Substitutions in a minibinder against a DUF1488 protein

The target is a DUF1488 domain-containing protein from Pararobbsia alpina, possibly a single domain of it.

Target sequence: MNIKLSTEPTLSGDGQFLEFVTEVNGREVRCALAREALETWFWVPPDAALSRLTRAYLDGSKRIAVVLERRIVKQAAEPVVLRAEHFSG

Starting binder sequence: NEEEGGEVISEEEYRRYLKRVVRAFHRLYEAVQRFKAGDRSAAEEIRRIRRELKRLARKSRRLRRFVRLSLKYFVEFNDVDEELLRIMPLD

Predicted structure:
């Protein structure tokens, strides 16, 4: 599975998810990464602005892609949601 | 239960310790950035935080696993070189 993460994620309306798209076998899949996951695993302080969340997402993109690949196989519905629990293995 | 290397703690106790661990990693991130930017005095703060993480990891096997995995990611994604690894060893 070839996964390509977008470089321009956005915040969800409630600010609790970093929303992005990934390309999987030529198709776009809508994804969401919980702010809490970035705080827990990617050293993001509470209440960080989009620019800091984006930096963590880009710096951690290889790990995020690995976790996302596992989630895409298991979750049929979009958005494919990544939470802190998904990064513990 | 984990008499072999850690205590079993309640979910509520785990969450409280985990918050301390996560906050320690946030401080570690800031201290490592200062050290890399030339502030050599940050080395002692890095050592103190690393010792704090070691003590927190002893509270349960679950916390130990989190700390070990998070340190590996930290080293990989924050360009922690050999000099920094002497200050904040993975073990």
């Amino acid at each position: 599975m070839n996964i390509k993460l977008s470089t321009e994620p956005t915040l969800s309306g409630d600010g609790q998810f970093l929303e992005f798209v990934t390309e999987v076998n030529g198709r776009e899949v809508r994804c969401a990464l919980a702010r809490e996951a970035l705080e827990t695993w990617f050293w993001v302080p509470p209440d960080a602005a989009l620019s800091r969340l984006t930096r963590a997402y880009l710096d951690g993109s290889k790990r995020i892609a690995v976790v996302l690949e596992r989630r895409i196989v298991k979750q049929a519905a979009e958005p494919v949601v990544l939470r802190a629990e998904h990064f513990s293995g | 239960n984990e008499e072999e290397g850690g205590e079993v703690i309640s979910e509520e106790e785990y969450r409280r310790y985990l918050k301390r661990v996560v906050r320690a990693f946030h401080r570690l991130y800031e201290a490592v950035q200062r050290f890399k930017a030339g502030d050599r005095s940050a080395a002692e703060e890095i050592r103190r935080i690393r010792r704090e993480l070691k003590r927190l990891a002893r509270k349960s096997r679950r916390l130990r696993r989190f700390v070990r995995l998070s340190l590996k990611y930290f080293v990989e994604f924050n360009d922690v070189d050999e000099e920094l690894l002497r200050i904040m060893p993975l073990d």

Every structure and outcome here is a computed prediction, and none is a laboratory measurement.

1. What happens when the binder takes His26 to Phe in helix 1 and Ser70 to Asn in helix 3? Predicted binding is improved. His26 hydrogen-bonds to the target's backbone at Glu39 and Val44; Phe gives that up and lies against the target's Val44 and Pro45, a nonpolar surface suited to its ring. Ser70 only grazes the target, whereas the longer Asn rests on its Trp41 and hydrogen-bonds to its Trp43 and Thr40 backbone. The binder's Tyr29 loses contact with the target's Arg52. Either substitution could account for the gain, and both enter the parent sequence.

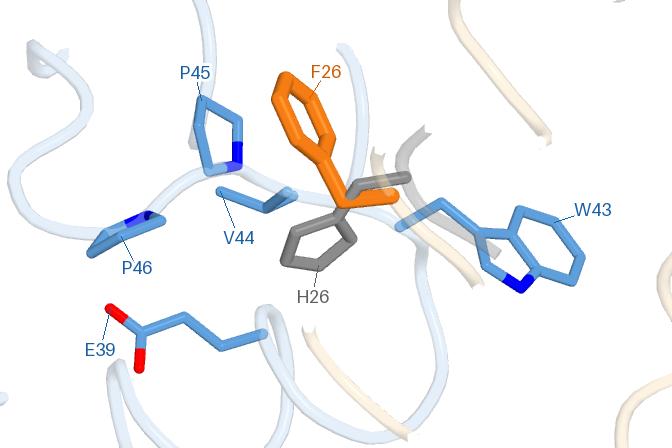
His26 to Phe near the target's Glu39, Trp43, Val44 and Pro45, with the old side chain gray, the new one orange and target residues blue. The close-ups each come from a single predicted structure, whose polar contacts are dashed; a bond that most other predictions lack is treated as absent in the text.

2. How does the binder fare with Val22 to Asn in helix 1 and Asn70 to Tyr? Predicted binding is greatly reduced, and the mutant has no reliable placement on the target. Val22 offers a nonpolar contact to the target's Thr40, which a polar amide may not match. Tyr is probably too bulky to reproduce the hydrogen bonds of Asn70. The parent sequence is kept.

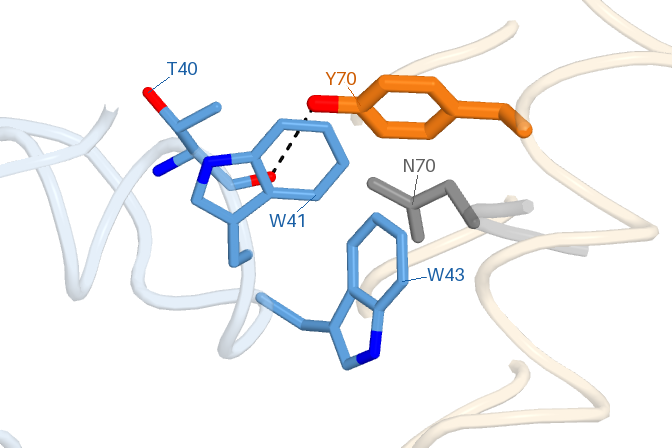
Asn70 to Tyr beside the target's Thr40, Trp41 and Trp43.

3. What comes of Phe26 to Leu together with Asn78 to Asp, in a binder loop? Predicted binding is sharply reduced, leaving the arrangement of the complex uncertain. Leu is still hydrophobic but may cover the target's Val44 and Pro45 less well than a flat ring. Asn78 only brushes the target's Trp43, so the contacts say little about the added charge. Neither substitution is retained.

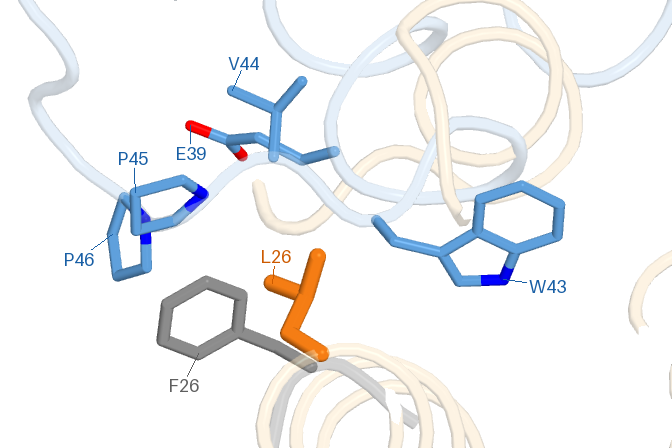
Phe26 to Leu, overlaid on the parent's pose, near the target's Trp43, Val44 and Pro45.

4. What is the effect of Phe25 to Tyr and Tyr29 to Ile, both in the binder's first helix? The pair greatly reduces predicted binding, and no dependable complex emerges. Both original rings lean on the target's Trp43. The added hydroxyl at 25 may be hard to accommodate, or the shorter Ile may fail to reach the tryptophan. The parent sequence stands.

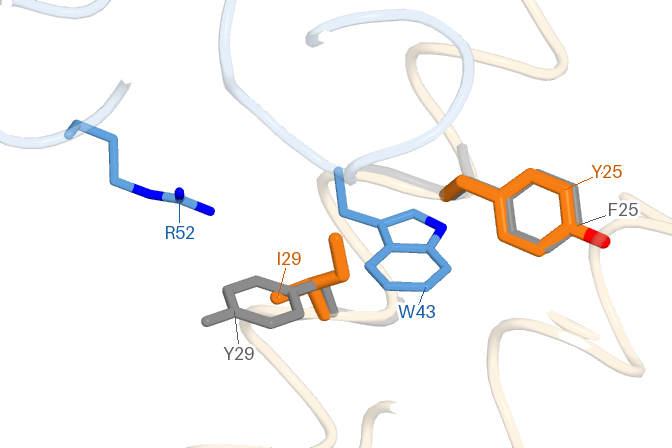
Phe25 to Tyr and Tyr29 to Ile, overlaid on the parent's pose, with the target's Trp43 and Arg52.

5. What if the binder carries Phe25 to Trp and, in helix 3, Tyr73 to Ile? Predicted binding is much reduced, with no trustworthy docking position. In the parent sequence, Tyr73 spans the target's Trp41, Trp43 and Arg63, a reach that the short, branched Ile is unlikely to have. A larger ring at 25 could also crowd the target's Trp43. The mutant is set aside.

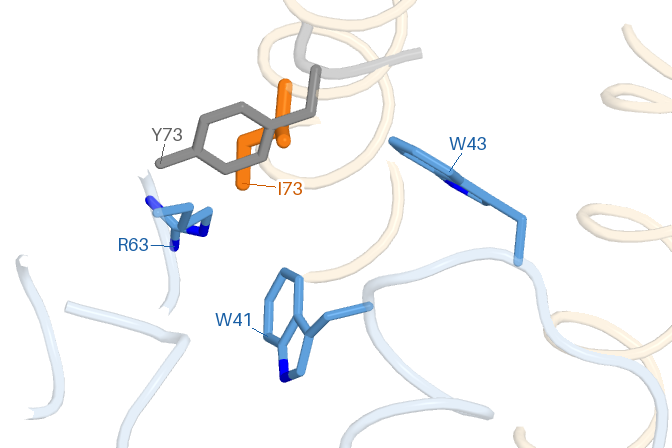
Tyr73 to Ile among the target's Trp41, Trp43 and Arg63.

6. How do Phe66 to Glu and Asn70 to Ile, a turn apart on the binder's third helix, play out? They reduce predicted binding severely, and the binder's position becomes uncertain. Phe66 covers the target's Thr40 and Trp41, where a carboxylate would probably be costly to bury. The Ile side chain cannot form the hydrogen bonds that Asn70 makes. Both original residues stay.

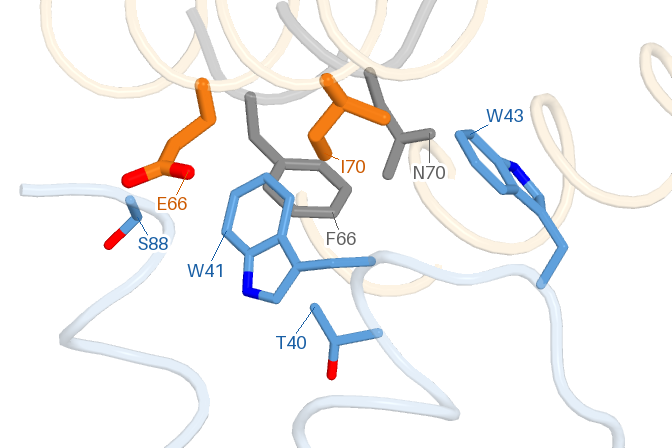
Phe66 to Glu and Asn70 to Ile facing the target's Thr40, Trp41, Trp43 and Ser88.

7. What follows from Phe74 to Gln and Phe77 to Trp, farther along that helix? Predicted binding is greatly reduced. Gln74 still touches the target's Trp43, but Trp77 leaves it for the target's Lys62 and Arg63, and the binder's Phe25 loses its hold on Trp43 too. Poorer coverage of that tryptophan is a plausible cause. The parent sequence remains in place.

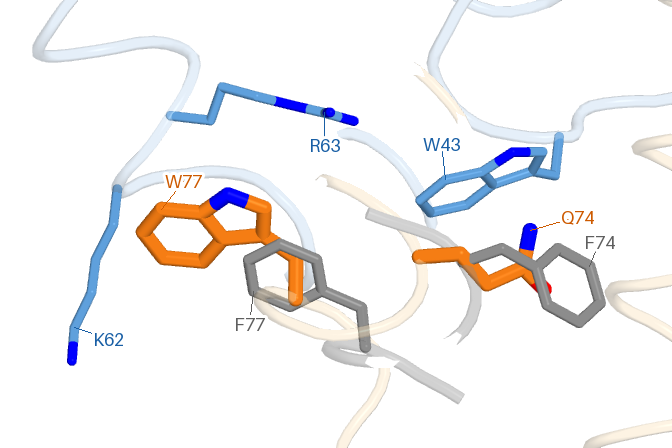
Phe74 to Gln and Phe77 to Trp with the target's Trp43, Lys62 and Arg63.

8. Where do Val22 to Asp and Asn70 to Ser leave the binder? Predicted binding is heavily reduced, and the mutant finds no convincing pose. Asp puts a charge where Val22 meets the target's Thr40, and Ser is probably too short for the hydrogen bonds of Asn70. The starting design does dock with Ser70, which casts some suspicion on Asp22, though that design also differs at 26. Neither substitution is adopted.

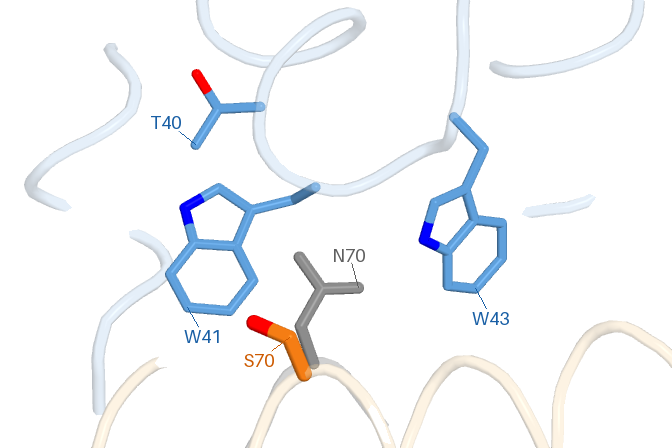
Asn70 to Ser, overlaid on the parent's pose, beside the target's Thr40, Trp41 and Trp43.

9. What do Tyr29 to Trp and Phe74 to Trp do for the binder? Predicted binding is reduced by a wide margin. Both parent residues touch the target's Trp43; Trp74 keeps that contact, but Trp29 makes no consistent one. The binder's Phe26 also slips off the target's Val44, while its Phe77 picks up the target's Asp59. The bigger rings may nudge helix 1 out of place. The parent sequence is retained.

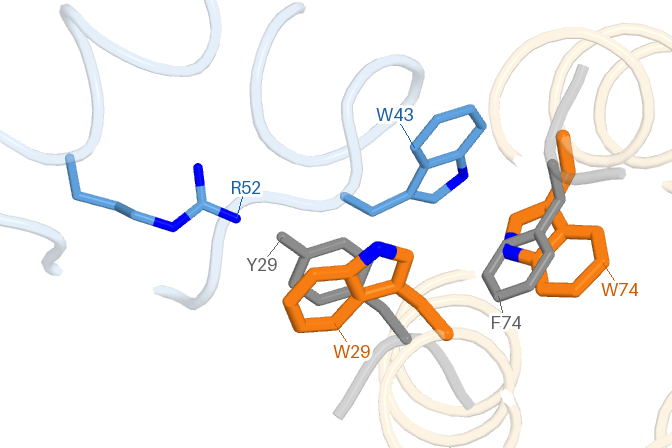
Tyr29 to Trp and Phe74 to Trp near the target's Trp43 and Arg52.

10. How does the binder respond to Arg65 to Glu and Tyr73 to Ile, both in helix 3? Again predicted binding is greatly reduced, with no credible pose. Arg65 has no lasting target contact in this parent, so contacts cannot explain any effect of reversing its charge. Ile73 is shared with mutant 5, suggesting that the ring across the target's Trp41, Trp43 and Arg63 matters, although Ile73 is never tested alone. The mutant is dropped.

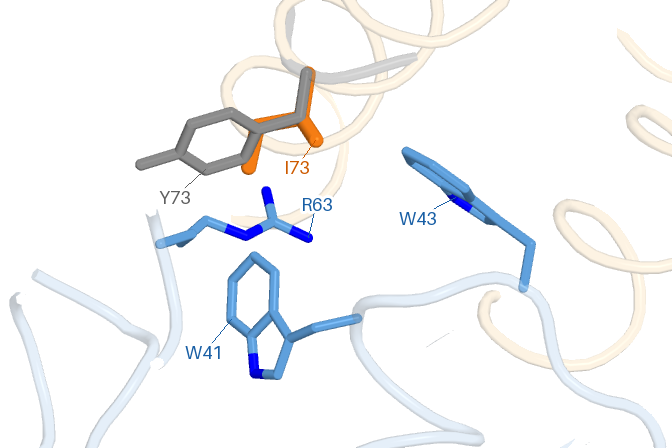
Tyr73 to Ile, overlaid on the parent's pose, with the target's Trp41, Trp43 and Arg63.

11. What results from Phe74 to Met and Phe77 to Ile in the binder? Predicted binding is greatly improved. Met74 keeps the contact with the target's Trp43. Whereas Phe77 touches only that tryptophan, Ile77 also nestles against the target's Phe42, Asp59 and Gly60, and the binder's Glu76 gains a salt bridge to the target's Arg63. Flexible Met and compact Ile may let the helix settle more snugly than the rings allow, but their contributions cannot be separated. This mutant becomes the parent sequence.

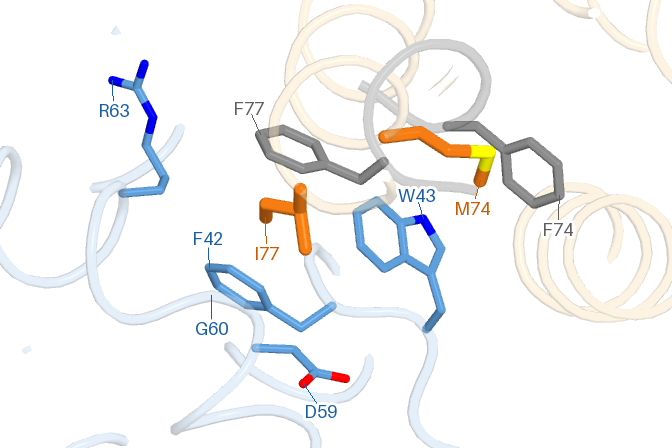
Phe74 to Met and Phe77 to Ile with the target's Phe42, Trp43, Asp59, Gly60 and Arg63.

12. What happens with Tyr29 to Glu and, in the binder's third helix, Leu69 to Ser? Predicted binding is drastically reduced, and the complex cannot be modelled with confidence. Tyr29 rests on the target's Trp43, and Leu69 on its Trp41 and Ser88. A charged residue and a small polar one probably leave both tryptophans less well covered. The parent sequence carries on.

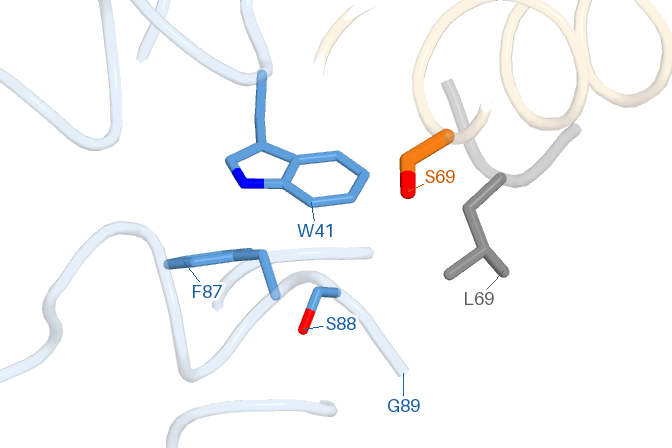
Leu69 to Ser near the target's Trp41, Phe87 and Ser88.

13. How does a binder with Phe25 to Tyr and, in helix 3, Glu76 to Asp compare? Its predicted binding is greatly reduced, and its placement is unreliable. Asp keeps the charge but is a carbon shorter, perhaps too short for the salt bridge to the target's Arg63. Phe25 now only skims the target's Trp43, yet Tyr25 also appears in mutant 4 and cannot be cleared of blame. Both substitutions are discarded.

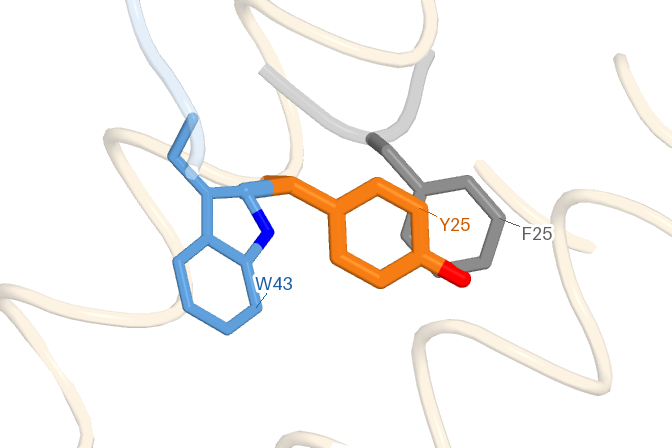
Phe25 to Tyr beside the target's Trp43.

14. What is the outcome of Glu76 to Val with Asn78 to Ser in the binder? Predicted binding is strongly reduced. Uncharged Val cannot pair with the target's Arg63, and Ser78 loses the faint contact with its Trp43. Farther back, the binder's Leu69 leaves the target's Ser88, and Asn70 loses its hydrogen bond to the target's Thr40 backbone. The salt bridge may therefore help seat the whole helix. The parent sequence is kept.

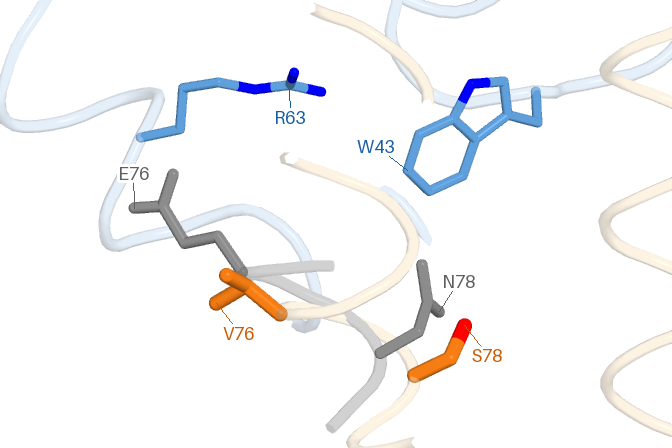
Glu76 to Val and Asn78 to Ser with the target's Trp43 and Arg63.

15. What if the binder takes Leu69 to Glu and Ile77 to Leu? Predicted binding is reduced. Glu69 stays on the target's Trp41 but loses its Ser88, while Leu77 keeps the target's Phe42 and Trp43 but misses Asp59 and Gly60. The binder's Tyr73 gains a hydrogen bond to the target's Arg63, and Glu76 loses its salt bridge there. Side-chain shape, beyond hydrophobicity, seems to count at 77, though Glu69 may contribute. The mutant goes no further.

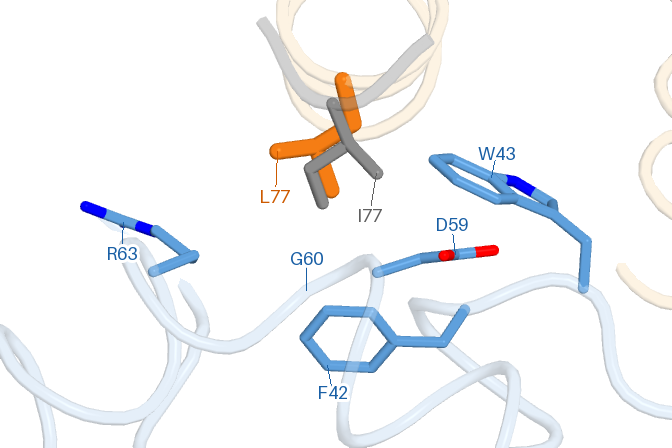
Ile77 to Leu near the target's Phe42, Trp43, Asp59, Gly60 and Arg63.

16. How do Arg65 to Lys and Ile77 to Phe affect the binder? Together they reduce predicted binding. In the current parent, Arg65 hydrogen-bonds to the backbone of the target's Ser88, a link that Lys does not maintain despite its like charge. Phe77 has no stable target contact, and the salt bridge from the binder's Glu76 to the target's Arg63 disappears. The ring may fit poorly where Ile sits. Arg65 and Ile77 stay.

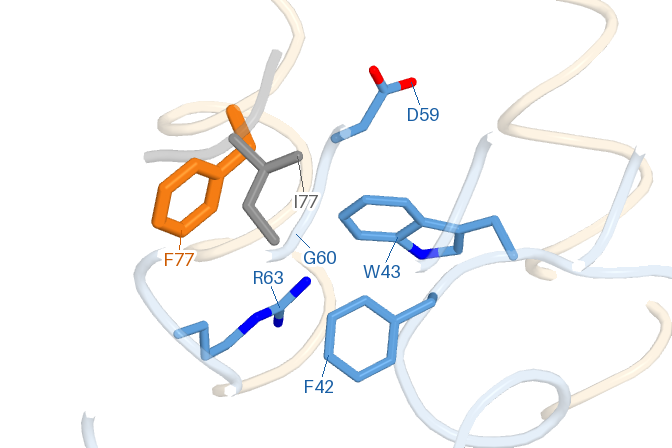
Ile77 to Phe with the target's Phe42, Trp43, Asp59, Gly60 and Arg63.

17. What do Val22 to Leu and Leu69 to Ile bring to the binder? Predicted binding is essentially unchanged. Leu22 meets the target's Thr40 as Val does, and Ile69 preserves the contacts with the target's Trp41 and Ser88. Both sites appear to accept a similar branched, nonpolar side chain. With no clear gain, the parent sequence stays as it is.

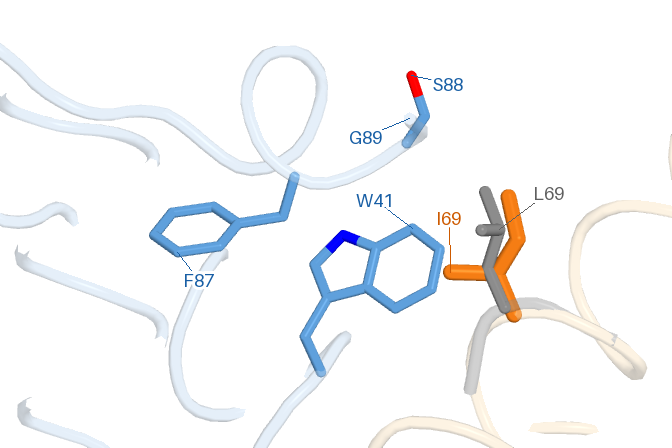
Leu69 to Ile beside the target's Trp41, Phe87 and Ser88.

18. How does the binder do with Asn70 to Tyr and Glu76 to Trp? Predicted binding is greatly reduced, with no well-supported pose. Large rings replace the amide that hydrogen-bonds to the target's Thr40 backbone and Trp43, and the carboxylate that pairs with its Arg63. Lost polar pairing and crowding are both plausible causes. Neither substitution is carried forward.

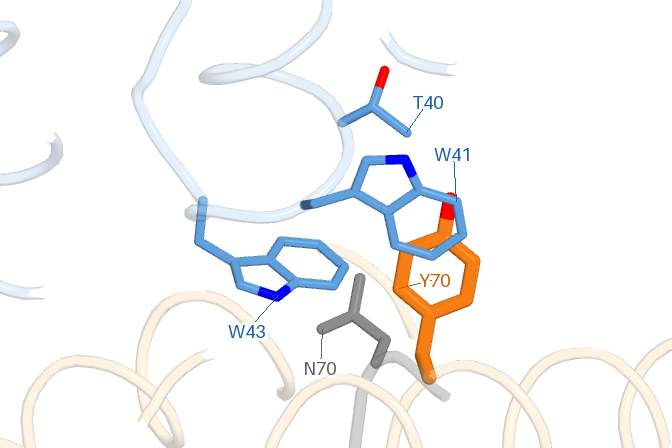
Asn70 to Tyr facing the target's Thr40, Trp41 and Trp43.

19. What comes of Leu69 to Met and Glu76 to Gly in the binder? Predicted binding is steeply reduced, and the docking is uncertain. Met might still cover the target's Trp41 and Ser88, but Gly has no side chain to offer its Arg63 and tends to destabilize helices. Gly76 is the likelier cause, though the pair leaves this unproven. The parent sequence is retained.

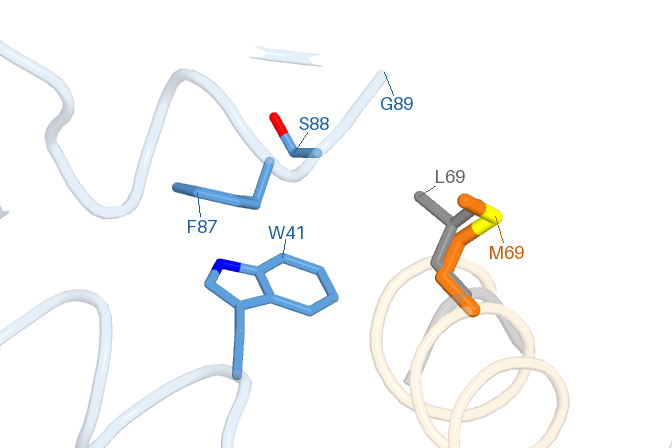
Leu69 to Met, overlaid on the parent's pose, near the target's Trp41, Phe87 and Ser88.

The best design overall is mutant 11, which carries His26 to Phe, Ser70 to Asn, Phe74 to Met and Phe77 to Ile. Its interface is modelled with confidence, and its predicted binding is greatly improved over the start.

Final binder sequence: NEEEGGEVISEEEYRRYLKRVVRAFFRLYEAVQRFKAGDRSAAEEIRRIRRELKRLARKSRRLRRFVRLNLKYMVEINDVDEELLRIMPLD

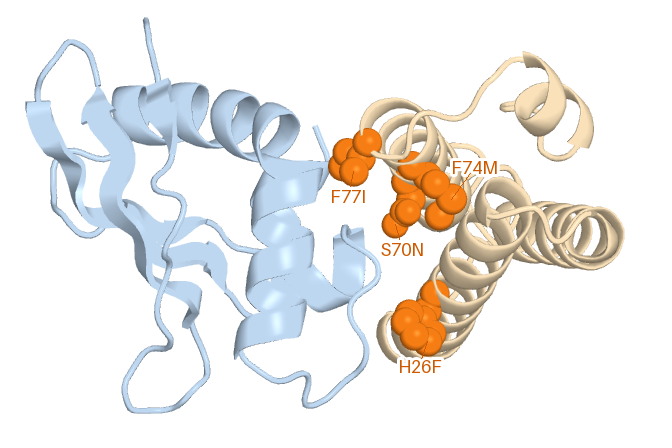
The final complex, with the target pale blue, the binder pale orange and side chains that differ from the start as orange spheres.

What does this target want from a binder? The predictions favor close, mostly nonpolar packing around its Trp41 and Trp43. From binder helix 1, Phe26 covers the target's Trp43, Val44 and Pro45, Tyr29 meets its Trp43, and Val or Leu at 22 meets its Thr40. From helix 3, Phe66, Leu or Ile at 69, and Tyr73 cover the target's Trp41. Tyr73 and Met74 lie on its Trp43, and compact Ile77 fits against its Phe42, Trp43, Asp59 and Gly60.

The predictions also favor polar side chains of the right length. The binder's Asn70 hydrogen-bonds to the target's Thr40 backbone and Trp43, Glu76 pairs with its Arg63, and Arg65 and Tyr73 reach its backbone at Ser88 and Phe87, respectively.

They disfavor polar or charged replacements at binder positions 22, 66 and 69, rings at 77, extra bulk at 25, 29 and 74, and the tested replacements of Asn70, Tyr73 and Glu76. Because every mutant carries two substitutions, these preferences for single positions remain inferences.